User: The target is an ankyrin repeat domain-containing protein from Erysipelotrichaceae: MKKLFKDIRNNNVEAIQAAITKNPTIVNEYFDGKTPKKDIGQSPLQVAIKCRHFEIIDLLIAHGADINFMEDPTTVPPHSTCTS

The starting binder is a nanobody: QVKLQESGGGLVQPGESLTLSCAVSVRIEGILKIGWYRQAPGKQREMVASILTMGRLIYLDSVKGRFTVSRDNTKNTVKLQMNSLKPEDTAIYYCNAILIGGDRLRRYWGQGTQVTVSS

In silico complex, binder last:
Amino acid sequence: MKKLFKDIRNNNVEAIQAAITKNPTIVNEYFDGKTPKKDIGQSPLQVAIKCRHFEIIDLLIAHGADINFMEDPTTVPPHSTCTS
Amino acid sequence: QVKLQESGGGLVQPGESLTLSCAVSVRIEGILKIGWYRQAPGKQREMVASILTMGRLIYLDSVKGRFTVSRDNTKNTVKLQMNSLKPEDTAIYYCNAILIGGDRLRRYWGQGTQVTVSS
Repeated sequence: MKKLFKDIRNNNVEAIQAAITKNPTIVNEYFDGKTPKKDIGQSPLQVAIKCRHFEIIDLLIAHGADINFMEDPTTVPPHSTCTS
Repeated sequence: QVKLQESGGGLVQPGESLTLSCAVSVRIEGILKIGWYRQAPGKQREMVASILTMGRLIYLDSVKGRFTVSRDNTKNTVKLQMNSLKPEDTAIYYCNAILIGGDRLRRYWGQGTQVTVSS
């Protein structure tokens, strides 16, 4: 999961496609690491939206990412940014 | 404040075609997904066809090859061309848009337009 979230933030579309092809269930799996803190409690789609990586957003939605998920404001740092 | 207005529904015979249209009342920025859902009596609402922000198209398997979703970039409208209609396509059809609002997603629905395919 750390690699996936790093690839999303770095806009590495090919790596995301390869990861989804290998294991399609990752599109809805929450970040499960302790670091970086900015990824804790987030799905791949939430991070892609924060980073405005629209090709990754489309890819995730096309493979079944849950678009009804609302980020809980109390569990996400209010100043999260798209930096690796 | 996004408003979606469907039109083009009606009563048709099996094998006929209809074109649904969805007008968006305000300029849209950050649209992630826009398209069509349907709900038949006694069934759950289901996605029929959608256009993602980069132009990727998604279709329900049972409508592939019969339905075509498109967007008119100059009119802020989304259309659903429905060919070879079957009685099982009978439903209320809803336009739906998903937009980014800050760090959240915001979902908007139209009021629906009825499509009836006689049996």

Where is the site?

Reply: It spans target helix residues between Leu45 and His63, plus loop residues Arg52, Ile67, Asn68, Phe69 and Glu71. Numbering runs sequentially along each chain, without an antibody scheme. Every structure and outcome here is computed, and none is measured.

User: The starting nanobody has no reliable pose. What does Leu52Pro/Gly55Pro in its CDR2 do?

Reply: The pair is predicted to be deleterious. Prolines restrict the backbone, but neither design docks convincingly, so contacts offer no explanation. The start remains the incumbent, the best design so far.

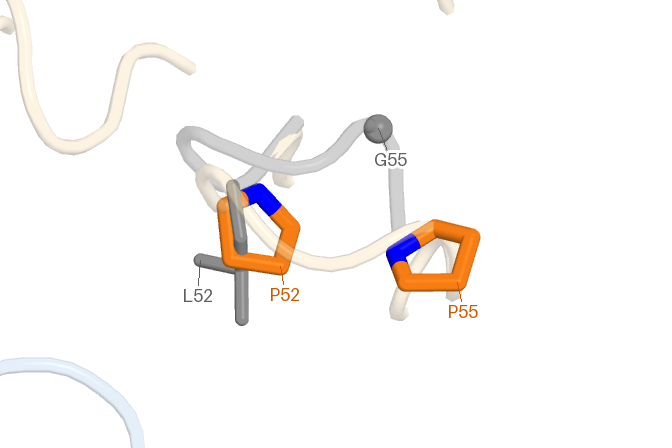
Leu52Pro/Gly55Pro, with the old binder laid onto the new pose, old side chains gray, new ones orange, and no target residue (otherwise blue) near enough to draw. Dashes in these pictures mark polar contacts in a single prediction; some don't hold up in repeat predictions, and the text doesn't count them.

User: And Ile100Leu/Arg107Glu in CDR3?

Reply: This is predicted to be beneficial and becomes the incumbent. A defined pose emerges, with Leu100 against target Ile49 and Arg52, and Glu107 against target Ile67. Either substitution could be responsible.

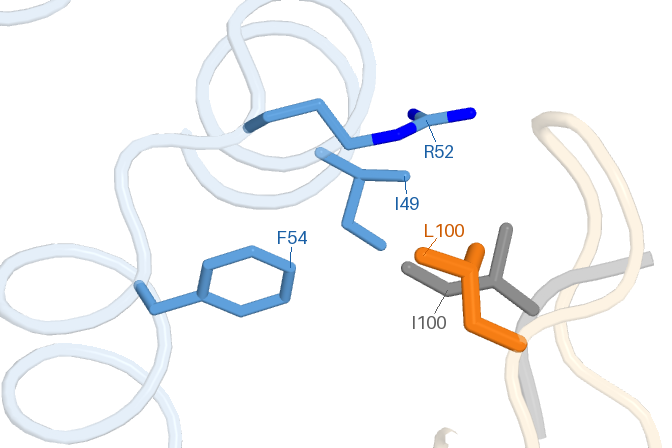
Ile100Leu beside target Ile49, Arg52 and Phe54.

User: What about Leu32Tyr/Thr53His/Met54Arg, across CDR1 and CDR2?

Reply: The predicted effect is deleterious. Position 32 trades target Phe54 for Ile57 and a hydrogen bond to Asp58, while His53 stays on target Phe54. Arg54 loses methionine's hold on target Phe54 and Asp58, and packing on target Ala62 and Phe69 disappears. Those losses may outweigh the gains.

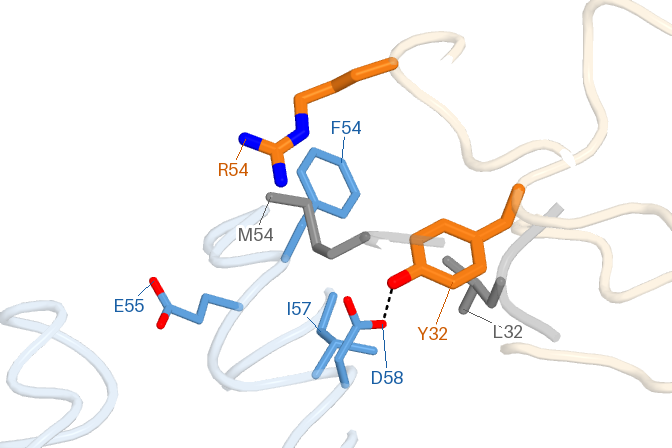
Leu32Tyr/Met54Arg with target Phe54, Glu55, Ile57 and Asp58.

User: How does Met54Asn/Asp103Tyr, in CDR2 and CDR3, fare?

Reply: It is predicted to be deleterious. Asn54 hydrogen-bonds to target Asp58 but lacks methionine's packing, and Tyr103 replaces a salt bridge to target Arg52 with packing on Lys50. Binder Leu52 also leaves target Ala62, so the cause is uncertain.

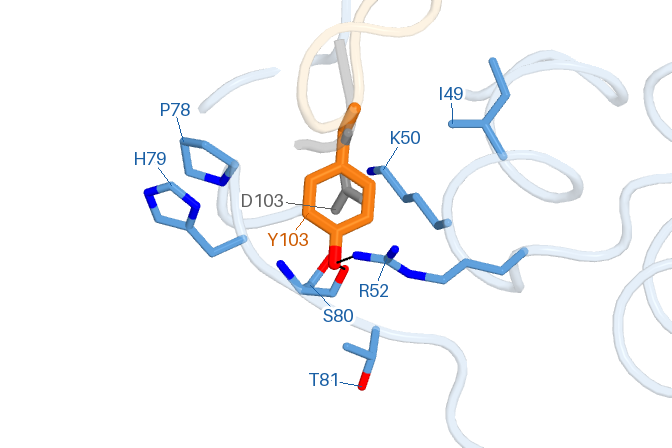
Asp103Tyr with target residues including Ile49, Lys50 and Arg52.

User: What does Thr53Phe do alone?

Reply: It is predicted to be beneficial and is carried forward. Phe53 keeps the contact with target Phe54 and adds a backbone hydrogen bond to target Asp58. Its ring may suit the aromatic neighbor and help seat CDR2.

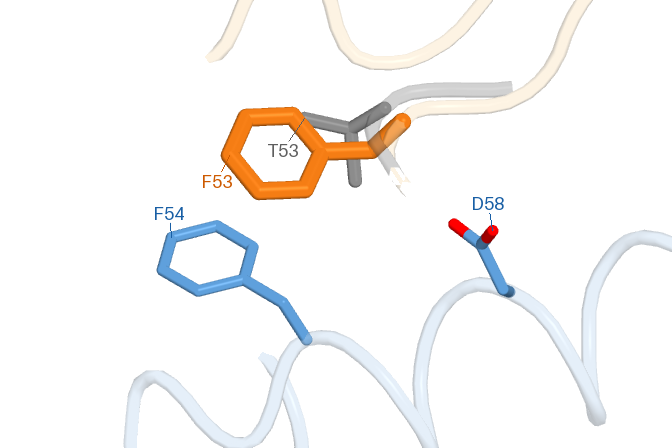
Thr53Phe beside target Phe54 and Asp58.

User: And Leu52Trp, next door?

Reply: The prediction is strongly deleterious. Leu52 nestles against target Asp58, Ile61 and Ala62, whereas the tryptophan design has no dependable pose. The indole is probably too bulky for this helix surface.

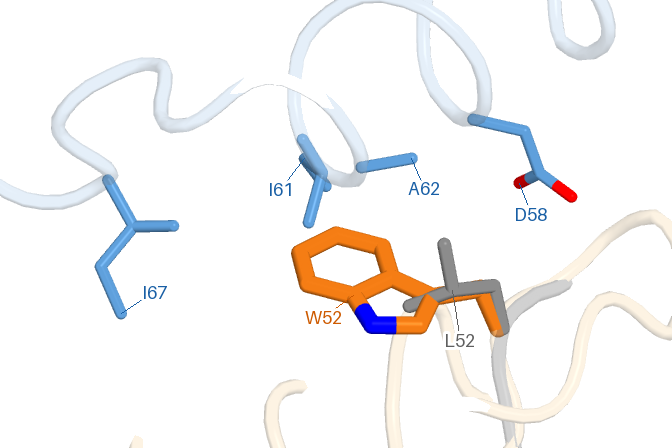
Leu52Trp laid onto the earlier pose, with target Asp58, Ile61, Ala62 and Ile67.

User: What about Ile58Thr in CDR2?

Reply: It is predicted to be neutral, so the incumbent stays. The smaller, more polar threonine only grazes target Ala62, where isoleucine packs. Binder Glu107 regains contact with target Ile67, perhaps compensating.

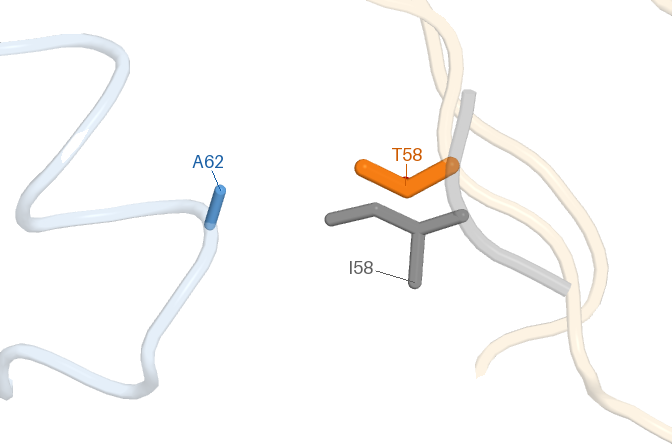
Ile58Thr beside target Ala62.

User: What happens with Leu100Ile/Arg104Gly in CDR3?

Reply: Together they are predicted to be deleterious. Ile100 keeps target Ile49 and Arg52 and adds Phe54. Gly104 brushes target Ile49, where arginine has no lasting partner. However, binder Asp103 loses its salt bridge to target Arg52, possibly because altered branching or glycine's flexibility reshapes the loop.

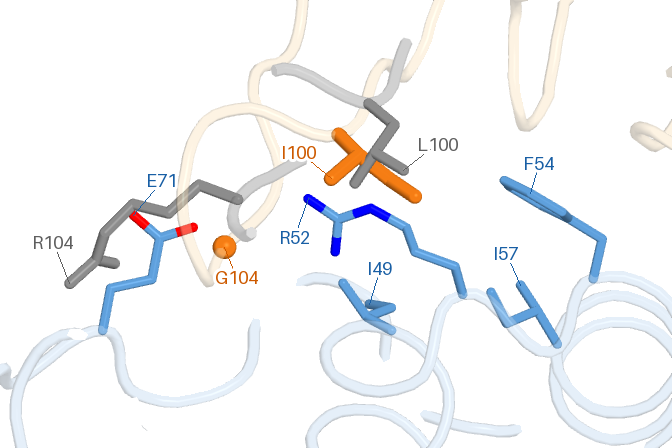
Leu100Ile/Arg104Gly with target Ile49, Arg52, Phe54, Ile57 and Glu71.

User: And Phe53Arg/Asp103Phe?

Reply: This design is predicted to be neutral and is not kept. Arg53 preserves phenylalanine's packing and backbone hydrogen bond, suggesting that a ring is optional. Phe103 stays on target Lys50 without the bridge to Arg52, so that bridge appears dispensable in this combination.

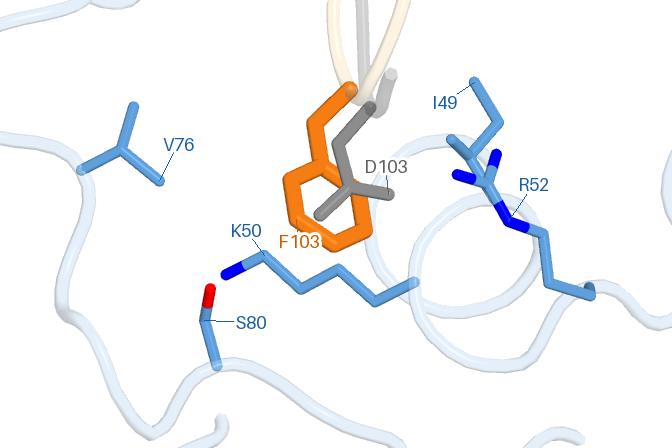
Asp103Phe with target residues including Ile49, Lys50 and Arg52.

User: How about Phe53Leu/Arg56Ile/Gly102Ala, across CDR2 and CDR3?

Reply: A deleterious effect is predicted. Leu53 retains the old contacts, and Ile56 touches target Asp58 as well as Ala62. The trouble more likely lies at target Arg52, which loses the binder's backbone hydrogen bond from position 102, packing from Leu100 and salt bridge from Asp103.

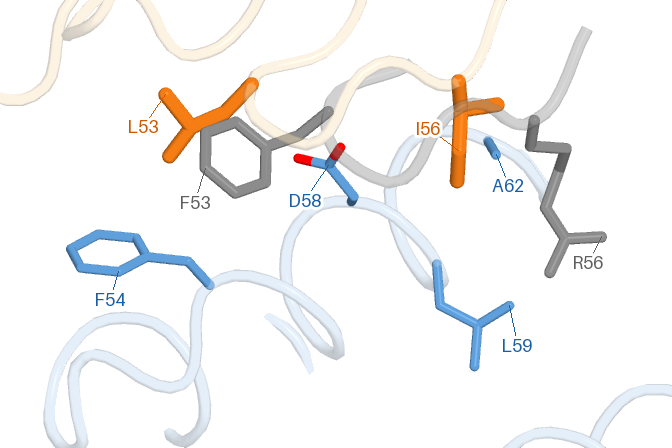
Phe53Leu/Arg56Ile with target Phe54, Asp58, Leu59 and Ala62.

User: What does Ile58Leu/Arg106Asn do in those same loops?

Reply: It is predicted to be beneficial, giving a new incumbent. Leu58 rests on target Ala62 as isoleucine does, and neither residue at binder position 106 holds a target contact. The contacts do not explain the gain.

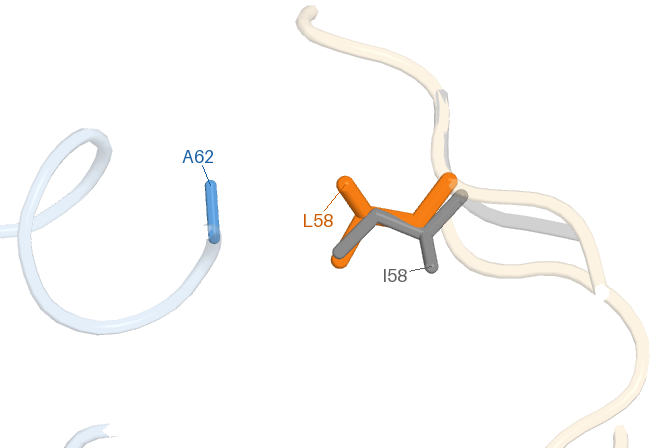
Ile58Leu beside target Ala62.

User: And Ile31Leu/Leu32Thr/Ile98Val, in CDR1 and CDR3?

Reply: The combination is predicted to be beneficial, and all three are kept. Position 31 stays unengaged, Thr32 gives up target Phe54 to skim Ile57, Asp58 and Ile61, and Val98 remains on target Ile67. Smaller side chains may ease the fit, but no single substitution can be credited.

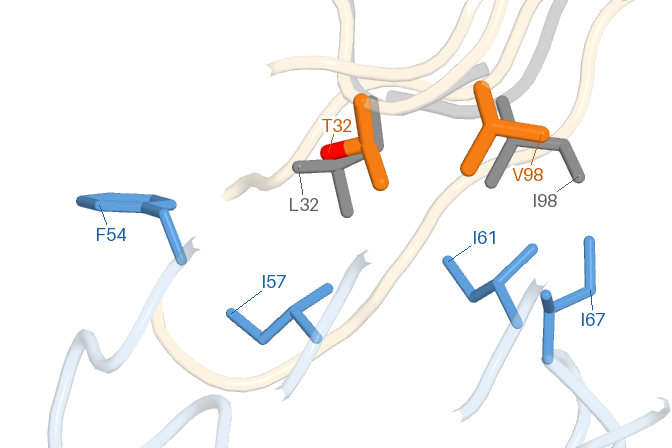
Leu32Thr/Ile98Val with target Phe54, Ile57, Ile61 and Ile67.

User: What about Met54Glu/Gly102Met?

Reply: That pair is predicted to be deleterious. Glu54 keeps the backbone bond to target Asp58 but leaves target Phe54 for Glu55, where like charges probably repel. Met102 retains its backbone bond to target Arg52 and binder Gly101 adds another, but the Asp103 salt bridge is lost.

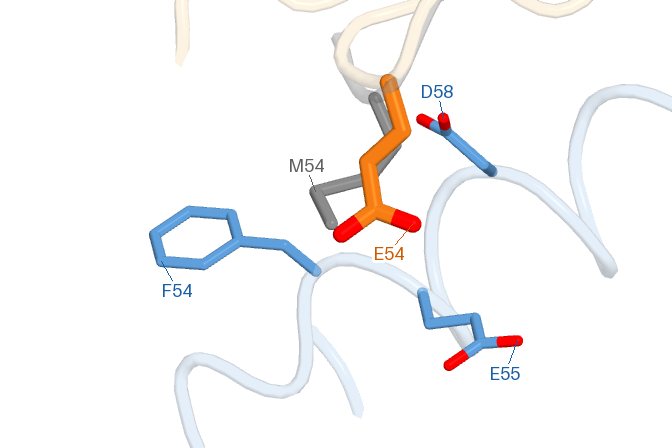
Met54Glu beside target Phe54, Glu55 and Asp58.

User: How does Val98Tyr fare?

Reply: It is predicted to be deleterious. Tyr98 still meets target Ile67, but binder Glu107 loses that contact and Leu100 shifts from target Ile49 to Phe54. The large ring may displace CDR3, at a cost that new packing of binder Lys33 on target Ile61 does not repay.

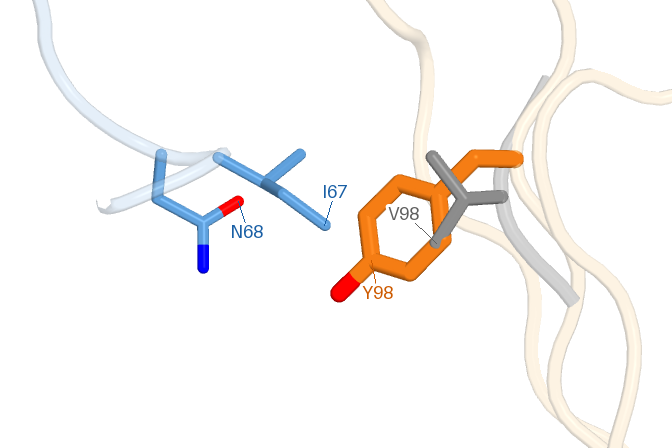
Val98Tyr beside target Ile67 and Asn68.

User: And Phe53Gln/Leu99Arg?

Reply: The predicted effect is neutral, leaving the incumbent in place. Gln53 makes only glancing contact with target Phe54 and Asp58, and CDR3 position 99 has no stable partner either way. The contacts leave unclear why losing phenylalanine's packing is tolerated.

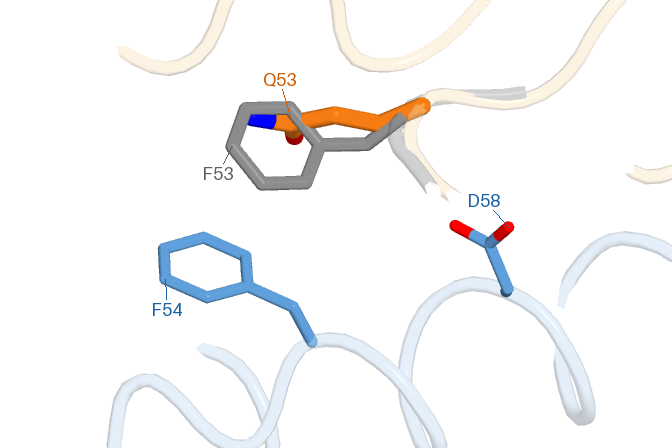
Phe53Gln beside target Phe54 and Asp58.

User: What happens with Val98Met/Leu100Asp/Asp103Ala?

Reply: This design is predicted to be strongly deleterious. Met98 keeps target Ile67, but Asp100 hardly reaches target Ile49 and leaves Arg52. Ala103 loses target Lys50 and Arg52, and binder Gly102 loses its backbone hydrogen bond. Placing a charge by nonpolar Ile49 while removing the salt bridge plausibly loosens this stretch of CDR3.

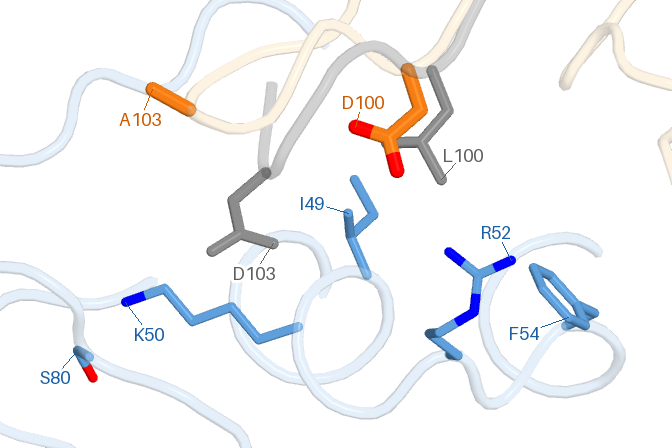
Leu100Asp/Asp103Ala with target Ile49, Lys50, Arg52, Phe54 and Ser80.

User: Which design is best overall?

Reply: The incumbent, carrying Ile31Leu/Leu32Thr/Thr53Phe/Ile58Leu/Ile98Val/Ile100Leu/Arg106Asn/Arg107Glu, is predicted to be far better than the start, with moderate confidence in its interface. Its sequence is: QVKLQESGGGLVQPGESLTLSCAVSVRIEGLTKIGWYRQAPGKQREMVASILFMGRLLYLDSVKGRFTVSRDNTKNTVKLQMNSLKPEDTAIYYCNAVLLGGDRLNEYWGQGTQVTVSS

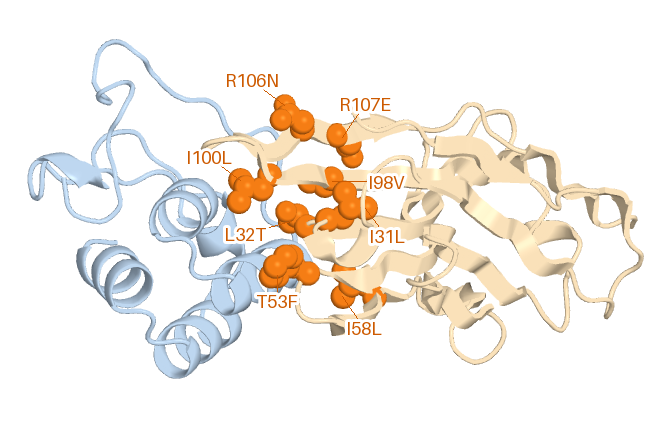
The final complex, with the target pale blue, the binder pale orange and side chains differing from the start as orange spheres.

User: What does this target want from a binder?

Reply: In CDR2, the predictions favor mostly nonpolar packing along the target helix from Phe54 to Ala62, supplied by binder Leu52, Phe53, Met54, Arg56 and Leu58, with backbone hydrogen bonds to target Asp58. Phenylalanine improves on threonine at position 53, though arginine and glutamine are tolerated in combinations.

In CDR3, they favor compact aliphatic side chains, Val98, Leu100 and Leu105, over target Ile49 and Ile67, with Glu107 alongside. Binder Gly102 and Asp103 give target Arg52 a backbone hydrogen bond and a salt bridge, and binder Arg104 hydrogen-bonds to the backbone of target Phe69.

They disfavor large aromatics at binder positions 52 and 98. Less certainly, since the evidence comes from combined substitutions, they also disfavor polar or charged replacements for Met54, an acid at position 100, and stripping several contacts from target Arg52 at once.